Designing a minibinder against ferritin

A tryptophan sits on a helical face of ferritin, the iron-storage protein, among acidic side chains and a scattering of nonpolar ones. That face is the target for our 91-residue minibinder. Every structure and binding effect here is computed, and none is measured.

The target sequence: MPVKSLLTSNEKTLLNRAVEAELYASNFYRHLANQCQRLGYFGAQKYFQAEAGHEVEHYQALASFINDRGDVATVPTIEAPEDEITSLRDAIEAAFDTELQLERDYSDWYRRCDSEVTRQFLLQFLEIQRKAVGEFGDLIARLDRAGDDPCGLLLIDKELGE

The starting binder: DDDDIEDLIDYLERNGFELLDRYRYRDNDDNDLYVFSLRGPGFRVRREARRLIRRYLRERNLDDDFVFRVYPSFVDDDGRSIRLVVRRRRR

The predicted pose of the binder on its target:
Amino acid sequence: MPVKSLLTSNEKTLLNRAVEAELYASNFYRHLANQCQRLGYFGAQKYFQAEAGHEVEHYQALASFINDRGDVATVPTIEAPEDEITSLRDAIEAAFDTELQLERDYSDWYRRCDSEVTRQFLLQFLEIQRKAVGEFGDLIARLDRAGDDPCGLLLIDKELGE
Amino acid sequence: DDDDIEDLIDYLERNGFELLDRYRYRDNDDNDLYVFSLRGPGFRVRREARRLIRRYLRERNLDDDFVFRVYPSFVDDDGRSIRLVVRRRRR
Repeated sequence: MPVKSLLTSNEKTLLNRAVEAELYASNFYRHLANQCQRLGYFGAQKYFQAEAGHEVEHYQALASFINDRGDVATVPTIEAPEDEITSLRDAIEAAFDTELQLERDYSDWYRRCDSEVTRQFLLQFLEIQRKAVGEFGDLIARLDRAGDDPCGLLLIDKELGE
Repeated sequence: DDDDIEDLIDYLERNGFELLDRYRYRDNDDNDLYVFSLRGPGFRVRREARRLIRRYLRERNLDDDFVFRVYPSFVDDDGRSIRLVVRRRRR
């Protein structure tokens, strides 16, 4: 007989919603990578593929925590991303929006947790999201400097691929 | 700007969406990002929301003025909730 779950019913629900959010984010970054390749931004394509991998690592950390607490992480159905990306700016803004929403979601989940152990576990994600939001905000500022200049955009693209 | 976005939300509400929450993020250049949490009237809520928003923007000649994205909501546990992100295009 498995160990009785150390998570409250509420904590099981919110942590599994975080699992779903990270898997969606991973697929969303795969979508951005594919769209960037079609647009000719190969650096951004590589960058977003790497970001998709990071979101899988976040999923794995969440799943491991749930399982370690004597519960079972879910593997939910994930709807396909359908956003059309028409420029490098669209892709970077979409990434910024995604990371900002995750930051707010993790803040909400942190506030609603029932135990200090779960709160401490979630703190790492708040830090991750703070850094990600800042990074994409900086990239938007760089895009503002480049405007519509193809050379400037390709320079930013090259930097993303490094 | 605010008026067009308020009218968009009213339009969605007239078409069966319920506004659950909203906030605004303003960057250092005074560009606003508007975020709305909405509950839709049935299934395929993200697809229906995109259809309605695209129609609204096109009918008012605002489709070149705004960027929007519809995300699933992960904090609401009902399967019919979305997160709508809207901003004006930057130049």

Each variant makes substitutions in the baseline, meaning the best binder so far, and is compared with it.

Do Y to F at position 23, Y to R at 25, G to K at 42 and R to K at 54 favour or disfavour binding? They are predicted to do neither, so the baseline stays. The binder's F23 still rests on ferritin's R104 but, lacking a hydroxyl, loses the hydrogen bonds to it and Q101. Position 25 gives up most of its contact with ferritin's F96 and L100, while 42 and 54 are peripheral. The contacts do not explain why these losses cost so little.

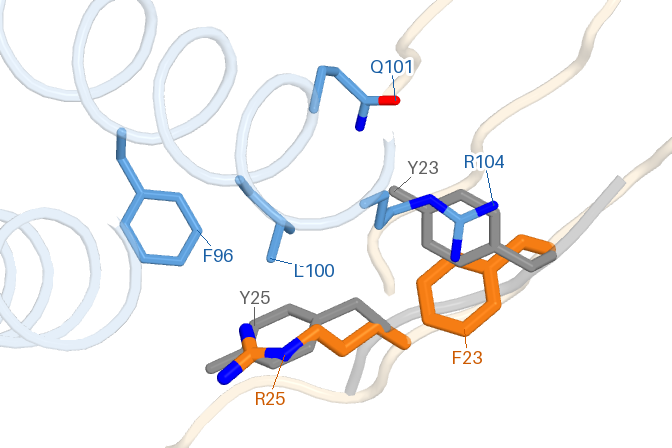
Y to F at 23 and Y to R at 25, with old side chains gray, new ones orange, and ferritin's F96, L100, Q101 and R104 blue. These views use one predicted model apiece and draw its polar contacts as dashes; the discussion ignores those that don't recur across predictions.

What do F to V at position 74 and R to L at 87 mean for target engagement? Much weaker engagement is predicted, with no reliable placement of the binder. In the baseline, the loop residue F74 nestles against ferritin's E20, A21, Y24 and the tryptophan, W109, while the binder's R87 forms salt bridges with ferritin's E93 and D97. Losing either the ring or the charge could be responsible.

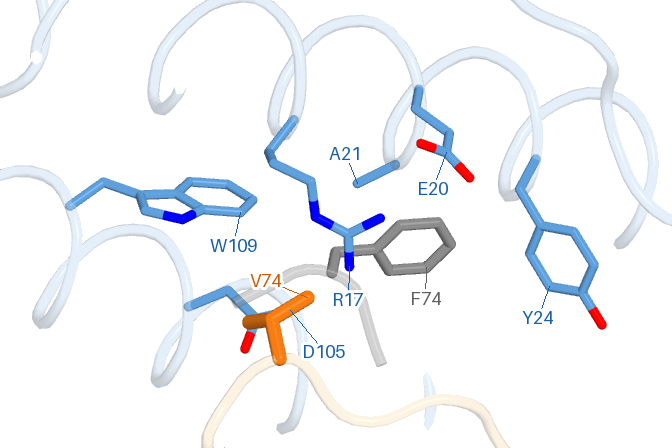
F to V at 74, near ferritin's E20, A21, Y24 and W109.

Is binding gained or reduced with R to N at position 44, R to K at 46, R to D at 83 and V to P at 85? It is greatly reduced in the prediction, and the binder's placement becomes uncertain. Aspartate at 83 would face a like charge in ferritin's D105, formerly its salt-bridge partner, and proline may distort the strand lying over ferritin's D97 and Q101. The other substitutions look milder, though none is isolated.

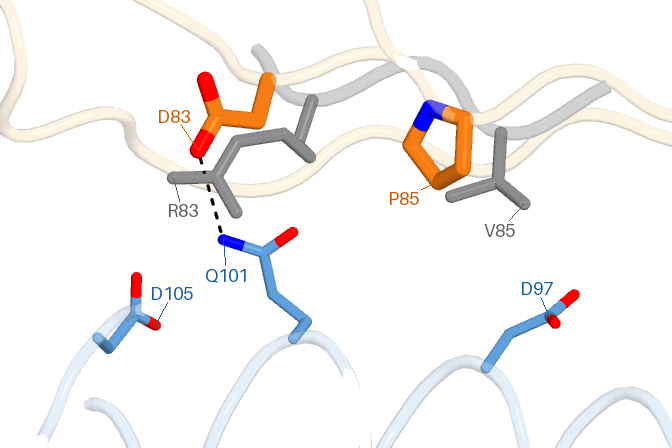
R to D at 83 and V to P at 85, near ferritin's D97, Q101 and D105.

Is binding favoured by R to Q at position 46 with F to I at 74? It is computed to be strongly disfavoured, and no convincing complex emerges. Glutamine cannot keep the salt bridge from the binder's second helix to ferritin's E79. Isoleucine is nonpolar, but its branched shape may be a poor replacement for a flat ring.

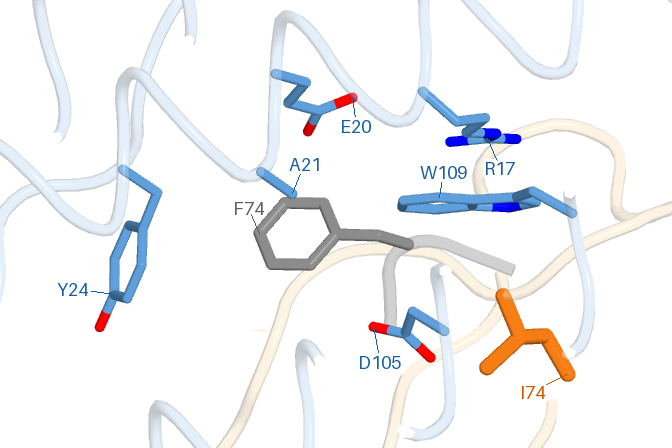
F to I at 74, beside ferritin's E20, A21, Y24 and W109.

How does engagement respond to Y to R at position 25 and V to R at 75? It is predicted to weaken. The binder's V75 lies against ferritin's D105, D108 and W109, whereas arginine there makes only a backbone hydrogen bond to ferritin's R17. Since an earlier variant tolerates arginine at 25, suspicion falls on 75, where fit may matter more than charge.

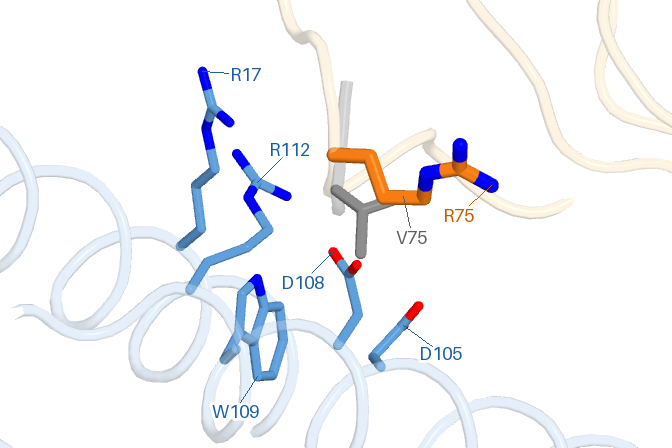
V to R at 75, with ferritin's R17, D105, D108 and W109.

Do we gain or lose binding with Y to E at position 23 and R to E at 83? We lose a great deal, by prediction, and the binder finds no dependable position. Both original residues hydrogen-bond to ferritin's Q101. Glutamate removes the ring lying on ferritin's R104 and, at 83, probably turns attraction to ferritin's D105 into repulsion.

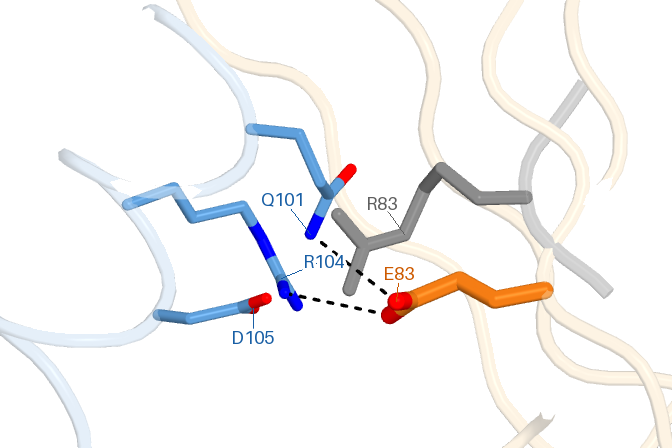
R to E at 83, near ferritin's Q101, R104 and D105.

Do F to H at position 74 and V to W at 75 help or hinder binding? They severely hinder modelled binding. Histidine retains contact with ferritin's E20, A21 and W109 but loses Y24. The new tryptophan hydrogen-bonds to ferritin's D105 yet lacks valine's contact with W109. A polar bond seems poor compensation for the lost nonpolar fit.

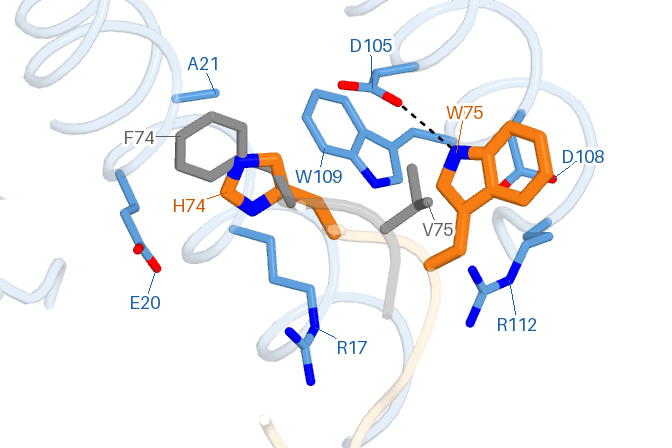
F to H at 74 and V to W at 75, with ferritin's E20, A21, D105, D108 and W109.

What follows for engagement from V to S at position 35 and F to Y at 74? Weaker engagement is expected. Serine only grazes ferritin's Q101, where valine sits snugly. Tyrosine keeps ferritin's E20 and W109 but trades A21 and Y24 for R17 and R112, suggesting that the added hydroxyl displaces the ring.

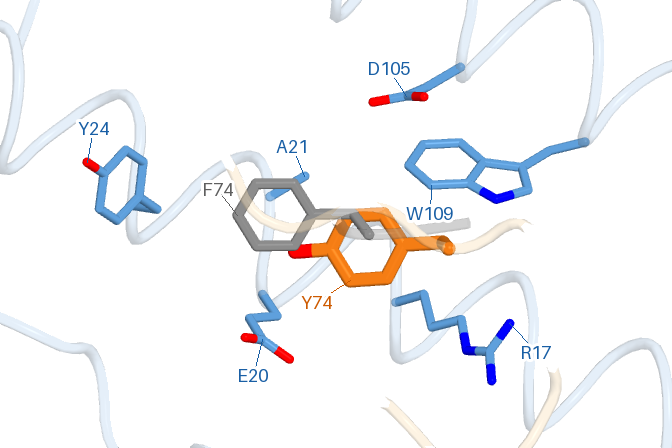
F to Y at 74, beside ferritin's R17, E20, A21, Y24 and W109.

Is binding gained or reduced with V to I at position 70 and Y to M at 71? A gain is predicted, and this variant becomes the baseline. On the binder's third strand, Y71 contacts ferritin's F28, A94 and D97, while methionine settles against T98 and Q101 instead. Its flexible chain may follow the helix surface better, although the binder's I70, with no lasting target contact, could help indirectly.

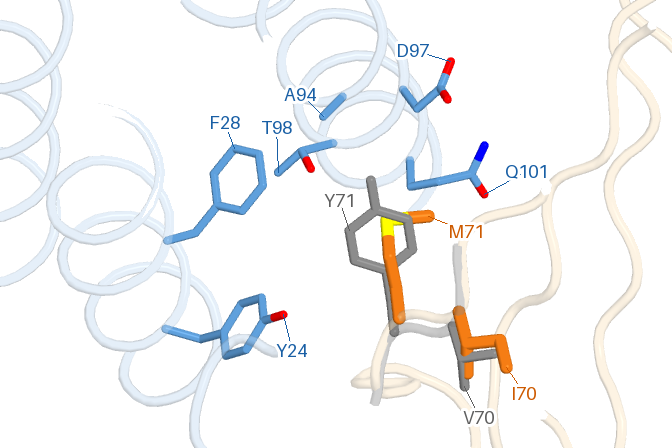
Y to M at 71 and V to I at 70, with ferritin's F28, A94, D97, T98 and Q101.

Do D to M at position 29 and R to N at 83 favour or disfavour binding? They favour predicted binding, and both join the baseline. Methionine removes a negative loop charge near ferritin's D144, plausibly easing repulsion. Asparagine gives up the salt bridge to ferritin's D105 but stays against Q101, so that bridge appears dispensable here.

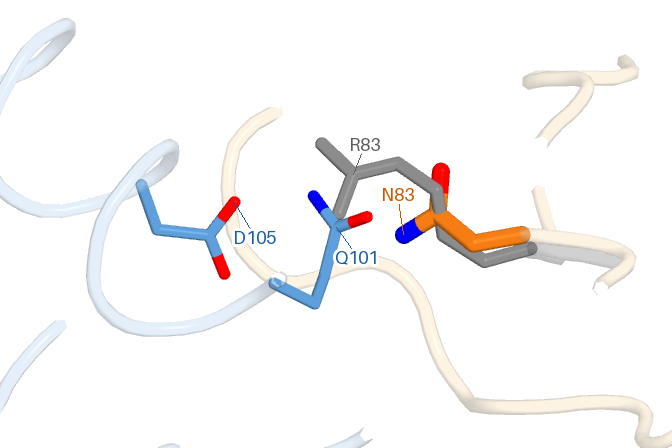
R to N at 83, near ferritin's Q101 and D105.

What happens to engagement with Y to I at position 25 and R to L at 50? It is computed to weaken sharply. Isoleucine reaches ferritin's L100 but not F96, and leucine loses the salt bridge to ferritin's E82. Since reduced contact with F96 is tolerated in the first variant, the lost charge may matter more.

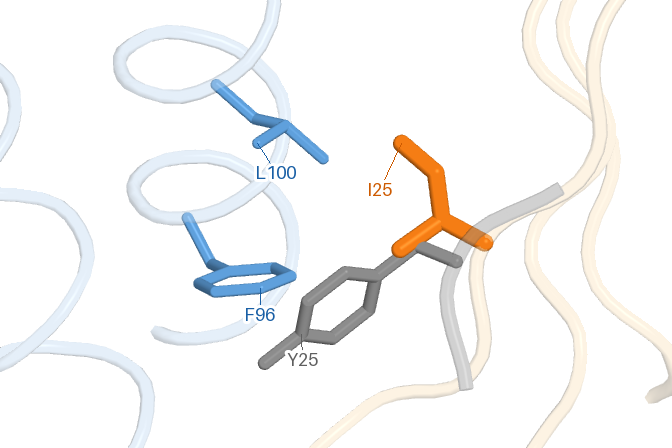
Y to I at 25, beside ferritin's F96 and L100.

Does binding rise or fall with N to K at position 28, R to I at 46, D to Y at 76 and R to P at 88? Predicted binding rises, and all four enter the baseline. Position 28, previously without a steady partner, now forms a salt bridge with ferritin's D138 and touches A141. Isoleucine stays against ferritin's E79 while surrendering salt bridges to it and E82. Tyrosine adds a backbone hydrogen bond to ferritin's R17, and proline makes no lasting contact. The lysine suits this acidic surface, but the credit cannot be divided.

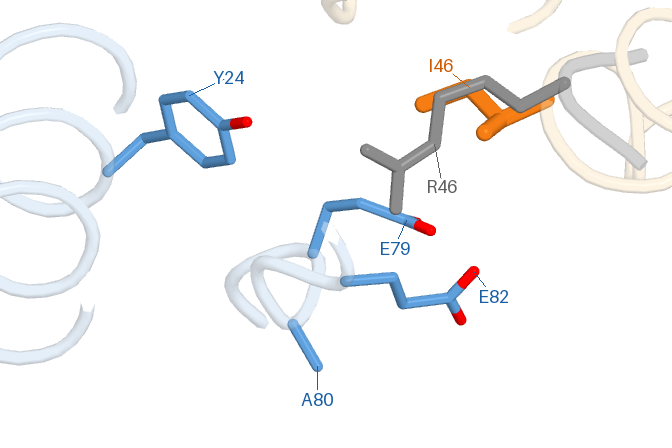
R to I at 46, with ferritin's Y24, E79, A80 and E82.

Is binding favoured by L to V at position 33, R to F at 69, F to Q at 74 and V to A at 85? It is predicted to be heavily disfavoured, with no trustworthy bound arrangement. The baseline's R69 pairs with ferritin's D83, D90 and D97, which phenylalanine cannot do. The ring at 74 also disappears, and the side chains facing ferritin's F96 and D97 shrink, so several causes are plausible.

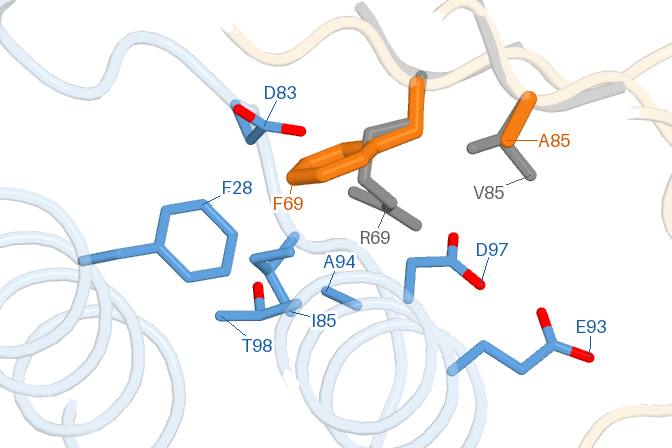
R to F at 69 and V to A at 85, overlaid on the baseline's pose, near ferritin's D83, A94 and D97.

What consequence do M to Y at position 71 and F to S at 74 have for engagement? Far weaker engagement is expected. The restored tyrosine finds ferritin's Y24, T98 and Q101, but serine merely brushes R17, D105 and W109 there. Because the starting binder accommodates Y71, losing the ring at 74 is the likelier main cause.

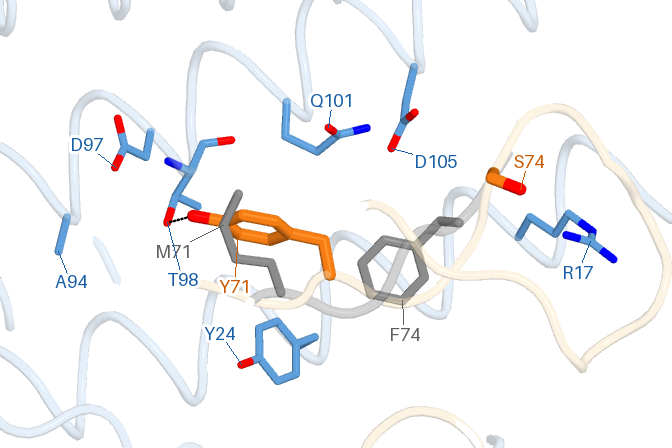
F to S at 74 and M to Y at 71, with ferritin's R17, Y24, T98, Q101 and D105.

Is binding gained or reduced with D to T at position 21 and R to A at 87? Modelled binding is greatly reduced. The binder's D21 hardly meets ferritin's R104, so little seems lost there. Alanine, however, removes the fourth strand's salt bridges to ferritin's E93 and D97, which probably explains the decline.

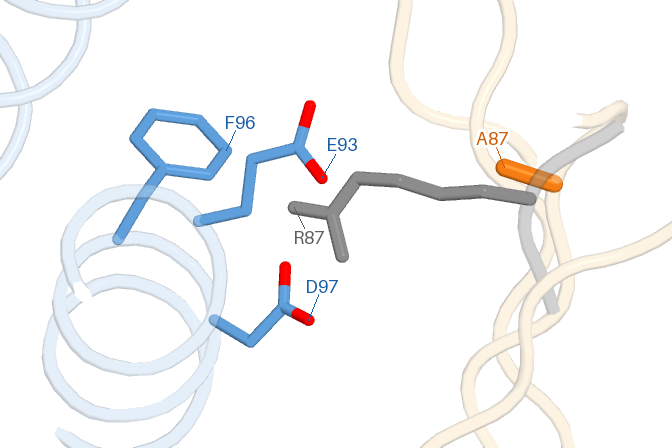
R to A at 87, near ferritin's E93, F96 and D97.

Do E to R at position 18, Y to R at 25, M to D at 29 and N to R at 83 favour or disfavour binding? They strongly disfavour it in the prediction. Position 18 stays out of contact, and 25 loses ferritin's F96. The other two undo an earlier improvement, restoring the salt bridge to ferritin's D105 but also the like charge near D144. The binder's K28 loses its bridge to ferritin's D138 as well, suggesting a disturbed loop.

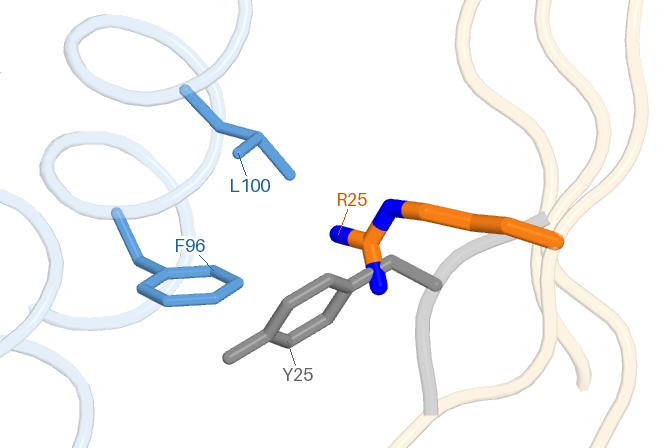
Y to R at 25, beside ferritin's F96 and L100.

The best design, predicted to bind far better than the start, carries K28, M29, I46, I70, M71, Y76, N83 and P88: DDDDIEDLIDYLERNGFELLDRYRYRDKMDNDLYVFSLRGPGFRVIREARRLIRRYLRERNLDDDFVFRIMPSFVYDDGRSINLVVRPRRR

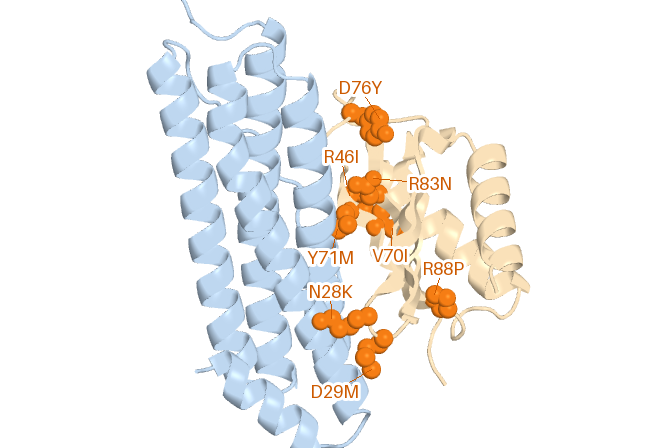
The whole final complex, with ferritin pale blue, the binder pale orange and side chains that differ from the start as orange spheres.

So what does ferritin want from a binder? The predictions favour phenylalanine at 74 and a compact valine at 75, fitted around the target's W109, with the ring also reaching its A21 and Y24. They favour arginines at 50, 69 and 87 and lysine at 28, all facing target acids. Uncharged side chains complete the surface: tyrosines at 23 and 25, methionines at 29 and 71, isoleucine at 46, asparagine at 83 and valine at 85. Since the substitutions come in groups, each preference is an inference. On that footing, the predictions advise against acids at 29 or 83, bulky residues at 75, proline at 85, removing the charge at 50, 69 or 87, and replacing the phenylalanine at 74.